Scientist: The target is ATP synthase subunit delta from Bacillota: MMNHAVARRYARALFELAQEKGLLDQVNRELELVVSMYETDSYLRAFMNDQRISPSQKRKVLASVLEGKVSPLVLHFLYVVVQKRREPHLPSMYRAFQDLANEAMGVVEVEVRSAVPLAEETARNLEAKLTTKLGKRVKLRTQVAPELIGGLAVRVGDTLMDGSVRTRLRRMHERLISAQSNVIEG

The starting design is a 69-residue minibinder: DSEEEEQERLEKELIKQIMKMFARLDREQPGLSASERTQAKRRIVRNLYAALQAGPDAFAAEMAKMDAQ

Predicted complex (target, then binder):
């Protein structure tokens, strides 16, 4: 509970500045890169979370590692996070920022699970159909789920749904089925 | 607090060695792309930090290995 409040405050601050500068999409991509490194590299994560290493030393290493990969806006945001010892909250900050940015850009994130990897053309066509039916830009998040038998499972984030979206989604269920598909609202 | 002072010294030495290897990488491989350079620098941080966590002897061995390259 308390971790979400801290993450939301940091994300909102970054979001407002990024929105003012017209950089929401860029900042979203750069923050995704940073958080991906944090989550997938256990020793880098441990280095970042090591409270015995001073903030100034961590900032020097981060600046060099991320040179040419992130804008000054994201880099300075990371400096504040490190100065305040909030590094463990980075994944939550990204999620909160992503929610704010998606809402501002009119983007709906849709999870698609399929028994086999989804072909690029099929994913593109699905994205276009969902965009038309939902009246908002759709970003697919795909996952292979071999336990599904010959079908797709489609889930739309409940924080982005309203009643009219539910009705449209029910009707789209019939059109998206190649064999089997479900829409699960959370 | 001599244990705390020793740990602080080792961490300062860690940062010194990381930045030394970064400078060496930049000097000796200036043609790396931004992605390749970031990946290489992440590996340097990983290797030196892991070695320090394994102990002073492992850290000294890792530094010697990097200097020989």
């Amino acid at each position: 509970m308390m971790n979400h409040a801290v993450a939301r405050r940091y994300a909102r601050a970054l979001f407002e500045l990024a929105q003012e500068k017209g950089l929401l999409d860029q900042v979203n991509r750069e923050l995704e890169l940073v958080v991906s490194m944090y989550e997938t590299d256990s020793y880098l994560r441990a280095f970042m979370n090591d409270q015995r290493i001073s903030p100034s030393q961590k900032r020097k290493v981060l600046a060099s590692v991320l040179e040419g990969k992130v804008s000054p806006l994201v880099l300075h945001f990371l400096y504040v996070v490190v100065q305040k010892r909030r590094e463990p909250h980075l994944p939550s900050m990204y999620r909160a920022f992503q929610d704010l940015a998606n809402e501002a850009m009119g983007v709906v994130e849709v999870e698609v699970r399929s028994a086999v990897p989804l072909a690029e053309e099929t994913a593109r066509n699905l994205e276009a159909k969902l965009t038309t039916k939902l009246g908002k830009r759709v970003k697919l998040r795909t996952q292979v789920a071999p336990e599904l038998i010959g079908g797709l499972a489609v889930r739309v984030g409940d924080t982005l749904m309203d009643g009219s979206v539910r009705t449209r989604l029910r009707r789209m269920h019939e059109r998206l089925i190649s064999a089997q598909s479900n829409v699960i609202e959370g | 607090d001599s244990e705390e002072e020793e740990q602080e010294r080792l961490e300062k030495e860690l940062i010194k060695q990381i930045m030394k290897m970064f400078a060496r990488l930049d000097r000796e491989q200036p043609g790396l792309s931004a992605s390749e350079r970031t990946q290489a620098k992440r590996r340097i941080v990983r290797n030196l930090y892991a070695a320090l966590q394994a102990g002073p002897d492992a850290f000294a061995a890792e530094m010697a290995k990097m200097d020989a390259q």

Where do they meet?

Colleague: Binder helices 1 and 2 cover a hydrophobic target patch including Phe47, Val61 and Val65, bordered by Asp41, Asp50, Arg52 and Ser64. All structures and binding outcomes here are computed, not measured.

Scientist: Call the best design so far the baseline. The first trial changes methionine 19 to tyrosine, arginine 37 to lysine, arginine 42 to glutamate and valine 45 to isoleucine. How does it compare?

Colleague: Binder Met19 touches target Lys60 and Val61, Arg42 pairs with target Asp41, Val45 meets target Phe47, and Arg37 has no steady partner. The variant is predicted to bind far more weakly, with no reliable pose. Glutamate may repel Asp41, but no substitution is isolated.

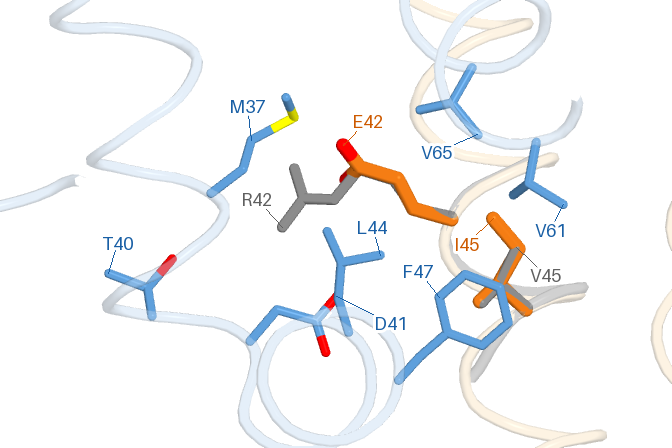
Valine 45 to isoleucine and arginine 42 to glutamate are overlaid on the baseline pose, old side chains gray and new orange, with target residues including Asp41 and Phe47 blue. Here and below, any dashes link polar atoms that lie close in one sampled model; the text follows the consensus of the predictions, so the two can differ.

Scientist: Does binding survive glutamate 11 to tyrosine, isoleucine 15 to glutamine, tyrosine 49 to methionine and alanine 50 to phenylalanine?

Colleague: The originals touch target Arg52, Phe47, Asp50 and Tyr43 respectively, among others. Predicted binding weakens greatly. No dependable pose emerges, and the blame cannot be divided.

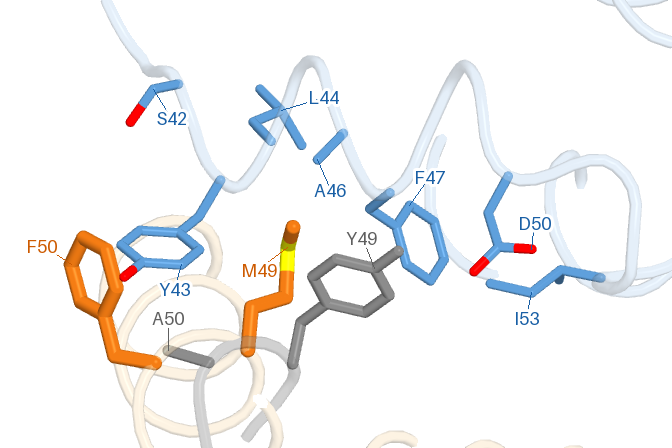
Tyrosine 49 to methionine and alanine 50 to phenylalanine are overlaid near target Tyr43 and Asp50.

Scientist: Isoleucine 15 to serine alone: keep, cut or indifferent?

Colleague: Ile15, on binder helix 1, rests against target Phe47, Ile53 and Gln57. Cut; modelled binding is far worse, and placement is uncertain. Serine is probably too small and polar to cover that patch.

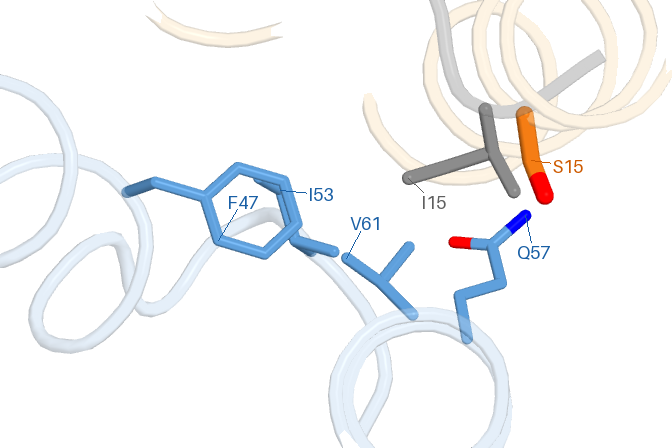
Isoleucine 15 to serine is overlaid near target Phe47 and Ile53.

Scientist: I need something at least as good as the baseline. Does lysine 41 to leucine qualify?

Colleague: Lys41, on binder helix 2, hydrogen-bonds to target Ser64 and lies against Val65. The prediction falls far short, without a settled pose. Leucine cannot make that bond, which may explain it.

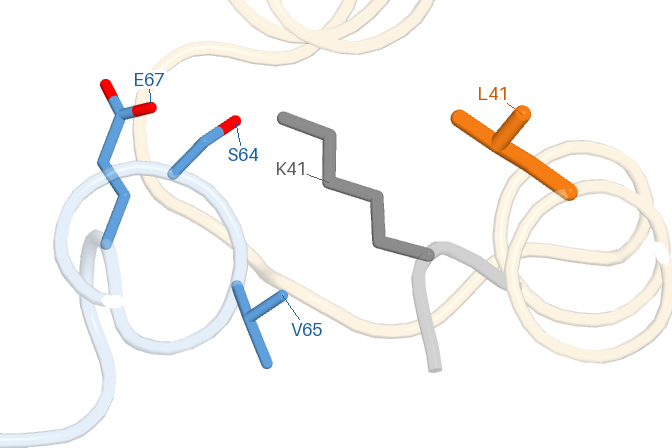
Lysine 41 to leucine is overlaid near target Ser64 and Val65.

Scientist: Do we lose affinity with arginine 37 to lysine plus alanine 50 to serine?

Colleague: Arg37 lacks a steady contact, while Ala50 touches target Tyr43. We gain predicted affinity, so this becomes the baseline. Lys37 is also unpartnered and Ser50 still meets Tyr43, which explains little. Elsewhere, binder Lys41 gains a salt bridge to target Glu67, possibly helping.

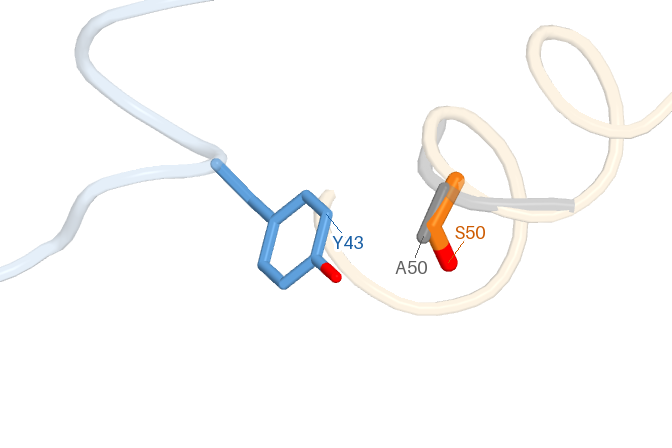
Alanine 50 to serine is shown beside target Tyr43.

Scientist: Assume isoleucine 15 to phenylalanine. Is binding predicted to drop?

Colleague: Here Ile15 contacts target Phe47 and Gln57. Yes, it is predicted to drop steeply. No convincing pose remains; the ring may not fit where isoleucine sits.

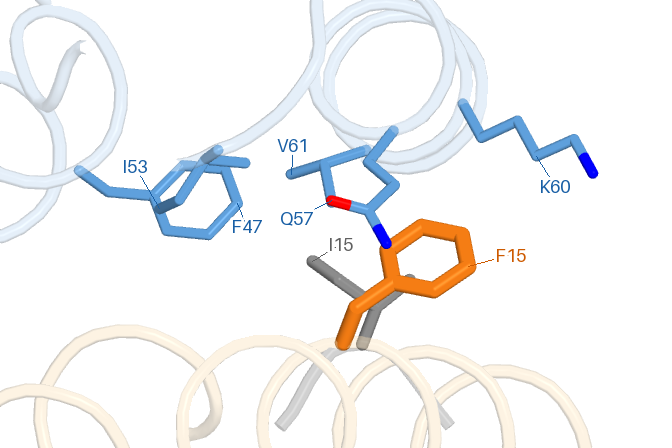
Isoleucine 15 to phenylalanine is shown near target Phe47 and Gln57.

Scientist: How does lysine 41 to methionine compare?

Colleague: Lys41 now bonds to the side chain and backbone of target Ser64 and pairs with Glu67. Modelled binding is much weaker, with no clear placement. Methionine is similarly long and flexible, so the missing charged amine is the likely cause.

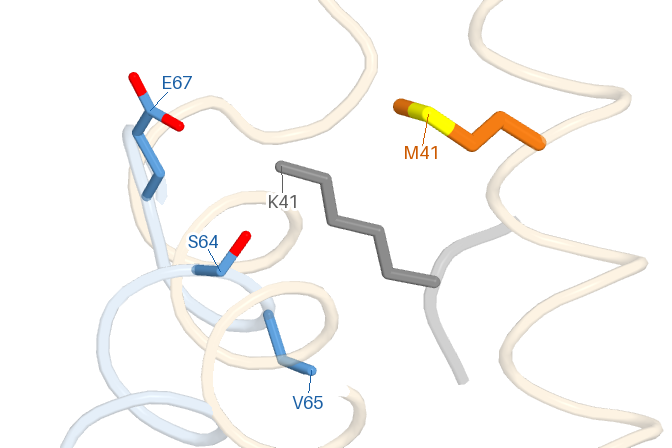
Lysine 41 to methionine is overlaid near target Ser64 and Glu67.

Scientist: Does binding survive arginine 42 to leucine intact?

Colleague: Arg42, on helix 2, touches target Met37 and forms a salt bridge with Asp41. Yes, and predicted binding improves, giving a new baseline. Leu42 nestles among target Met37, Leu44 and Val65. Burying that hydrophobic surface apparently outweighs the lost charge pair.

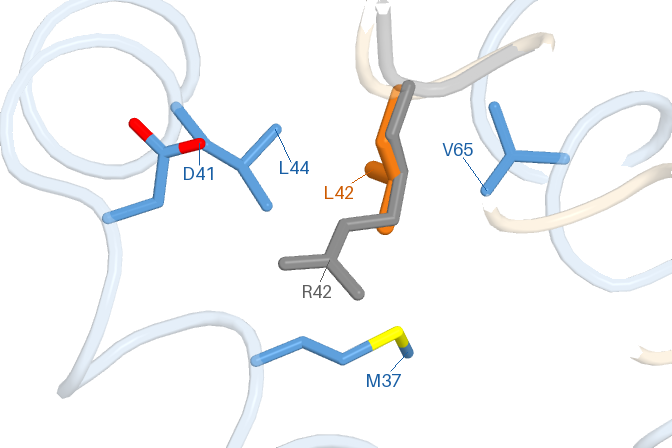
Arginine 42 to leucine is shown with target Met37, Asp41, Leu44 and Val65.

Scientist: What is your call on isoleucine 15 to phenylalanine in this baseline?

Colleague: Ile15 touches target Phe47, Ile53 and Gln57. Cut; computed binding worsens. Phe15 lies against target Gln57, Lys60 and Val61, while binder Met19 loses the latter two. The ring seems to abandon one patch and displace a neighbor from another.

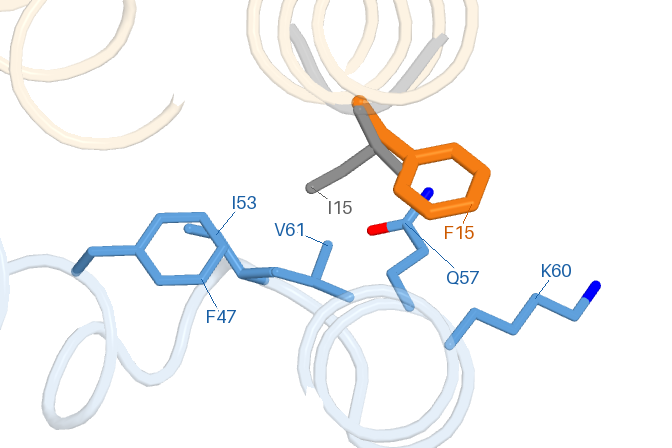
Isoleucine 15 to phenylalanine is shown with target Gln57, Lys60 and Val61.

Scientist: Does isoleucine 15 to leucine at least match the baseline?

Colleague: Ile15 starts with the same three partners. The variant is predicted to fall well short, with no trustworthy pose. Size and hydrophobicity hardly change, so branching probably matters.

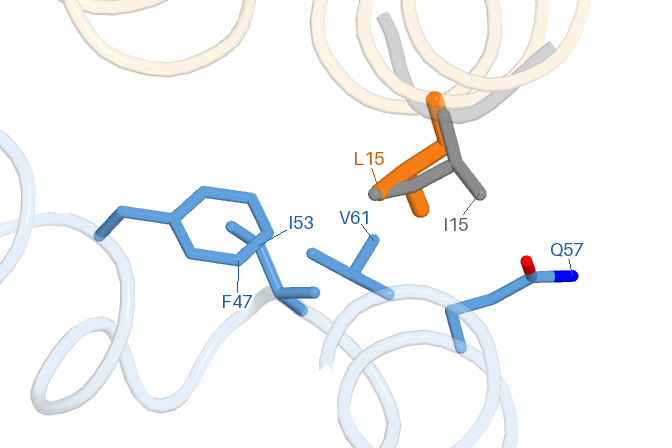
Isoleucine 15 to leucine is shown near target Phe47 and Ile53.

Scientist: Take isoleucine 15 to tyrosine, serine 35 to aspartate, lysine 41 to histidine and arginine 46 to isoleucine. Do we lose affinity?

Colleague: Ile15 covers its usual patch, Ser35 grazes target Lys69, Lys41 bonds to target Ser64, and Arg46 touches target Asp41. Yes, expected affinity falls sharply, and the pose is unresolved. Positions 15 and 41 are both sensitive alone, but any of the four could contribute.

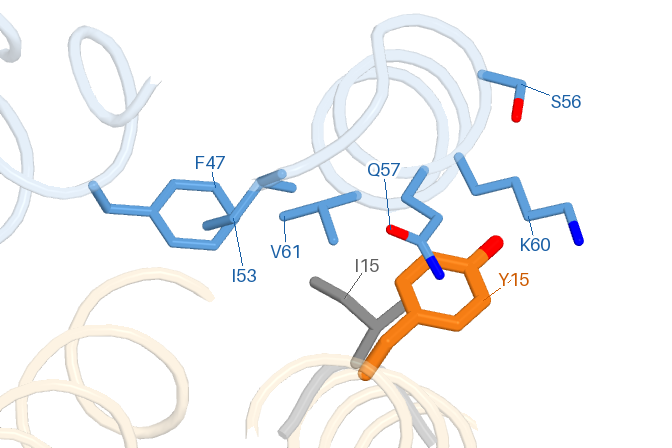
Isoleucine 15 to tyrosine is overlaid near target Phe47 and Gln57.

Scientist: Would tyrosine 49 to isoleucine lower predicted binding?

Colleague: Tyr49, on helix 2, lies against target Tyr43, Ala46 and Phe47, hydrogen-bonding to Asp50 and the Ala46 backbone. Yes, a large drop is predicted, leaving no reliable pose. Isoleucine lacks both ring and hydroxyl, and probably cannot span those partners.

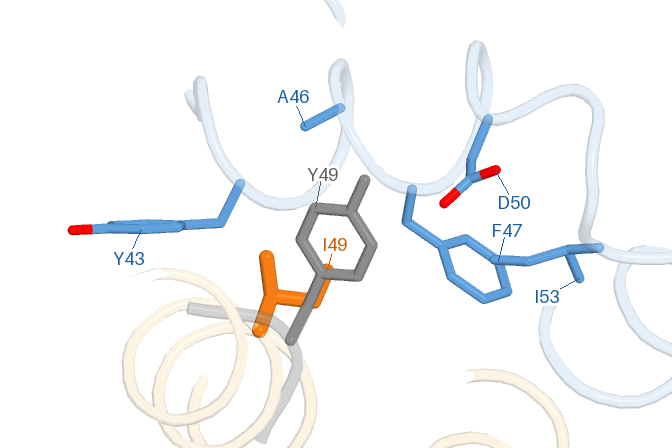
Tyrosine 49 to isoleucine is shown with target Ala46, Phe47 and Asp50.

Scientist: How does glutamate 11 to tyrosine compare on its own?

Colleague: Glu11, on helix 1, touches target Arg52 and sits near Asp50, another negative charge. The variant is predicted to bind more tightly and becomes the baseline. Tyr11 hydrogen-bonds to both and contacts target Ile53, plausibly replacing repulsion with attraction. It also appears in the second trial, so a losing group can contain a useful substitution.

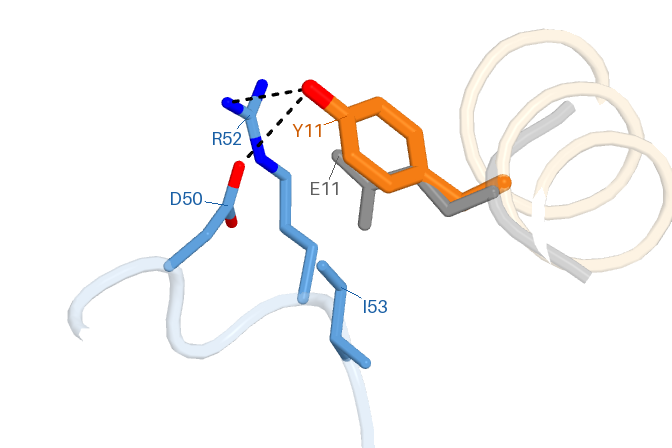
Glutamate 11 to tyrosine is shown with target Asp50, Arg52 and Ile53.

Scientist: Does binding survive serine 50 to alanine?

Colleague: Ser50 touches target Tyr43. Yes, predicted binding is about level, and the baseline keeps serine. Alanine makes the same contact, suggesting the hydroxyl adds little.

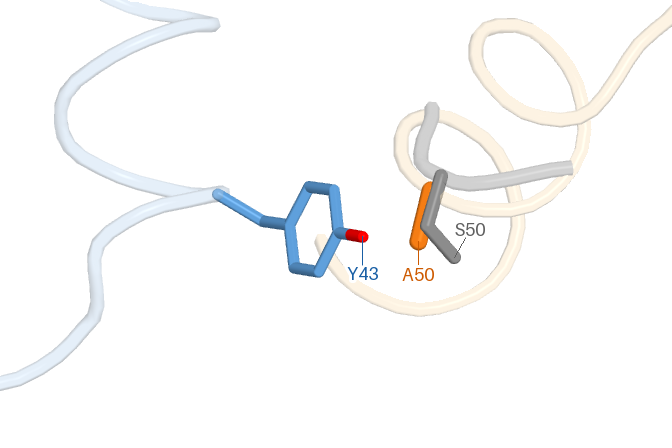
Serine 50 to alanine is shown beside target Tyr43.

Scientist: Keep or cut isoleucine 15 to phenylalanine, phenylalanine 22 to leucine, lysine 37 to arginine and serine 50 to alanine, all together?

Colleague: Ile15 meets target Phe47, Ile53 and Gln57; Phe22 meets target Val61, Ser64 and Val65. Lys37 has no steady partner, and Ser50 touches target Tyr43. Keep; modelled binding improves, and all four enter the baseline.

Phe15 contacts target Gln57, Lys60 and Val61, this time without displacing binder Met19. Leu22 retains only target Ser64, Arg37 bonds to the backbone of target Ser64 and Glu67, and Ala50 stays on Tyr43. Perhaps the smaller residue at 22 lets helix 1 accommodate the ring, but no single substitution can take the credit.

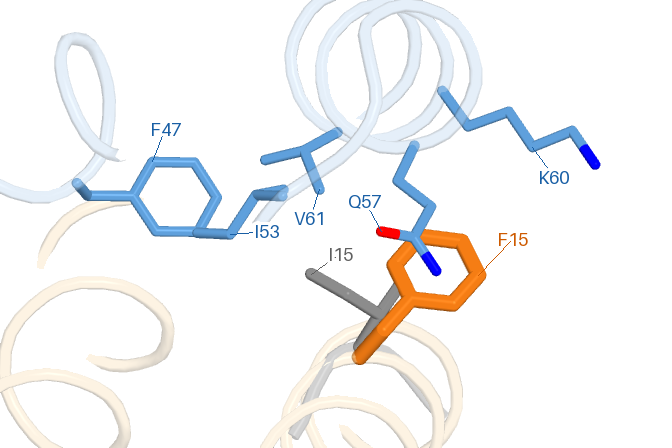
Isoleucine 15 to phenylalanine is shown among target Phe47, Gln57, Lys60 and Val61.

Scientist: Does tyrosine 49 to histidine clear that bar?

Colleague: Tyr49 has its two hydrogen bonds and contacts stretching from target Tyr43 to Ile53. No, predicted binding falls short. His49 still touches target Ala46 and Phe47 and bonds to Asp50, but loses Tyr43, Ile53 and the backbone bond. A smaller polar ring seems to do only part of the job.

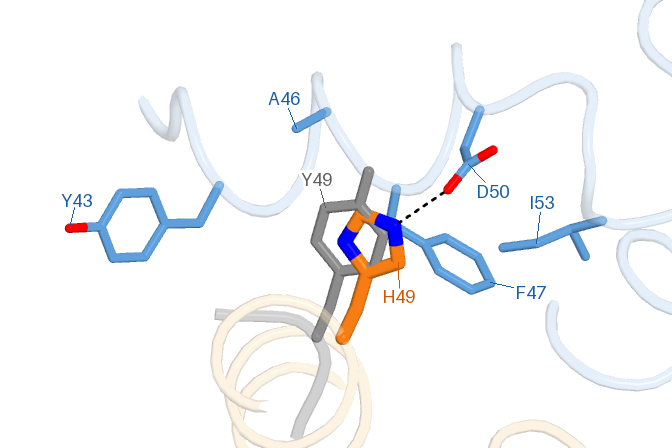
Tyrosine 49 to histidine is shown with target Tyr43, Phe47 and Asp50.

Scientist: Which design is best overall?

Colleague: The one from the fifteenth trial, predicted to bind far better than the start: DSEEEEQERLYKELFKQIMKMLARLDREQPGLSASERTQAKLRIVRNLYAALQAGPDAFAAEMAKMDAQ

Its net substitutions are glutamate 11 to tyrosine, isoleucine 15 to phenylalanine, phenylalanine 22 to leucine and arginine 42 to leucine.

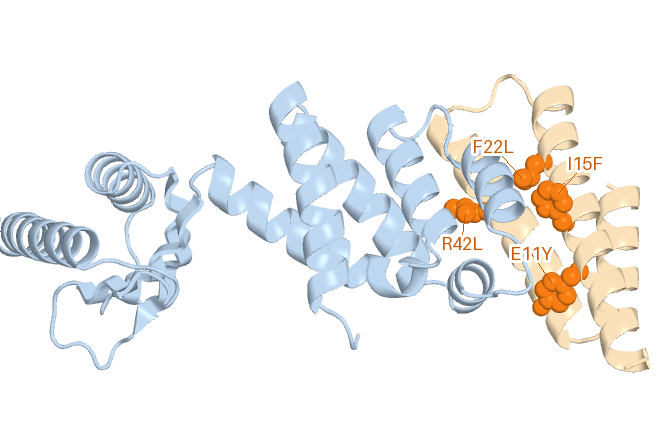
The final complex shows the target in pale blue and the binder in pale orange, with side chains that differ from the start as orange spheres.

Scientist: What does this target want from a binder?

Colleague: The predictions favor a hydrophobic center edged with hydrogen bonds. That means leucine at binder position 42 against target Met37, Leu44 and Val65, tyrosines at 11 and 49 bonding to target Asp50, and lysine at 41 reaching target Ser64. Position 15 needs a well-fitted hydrophobic side chain: isoleucine beats every lone replacement tried, and phenylalanine is favored only alongside Leu22, Arg37 and Ala50. Position 50 accepts alanine or serine.

They disfavor glutamate at 11, serine or leucine at 15, nonpolar replacements at 41, and isoleucine or histidine at 49.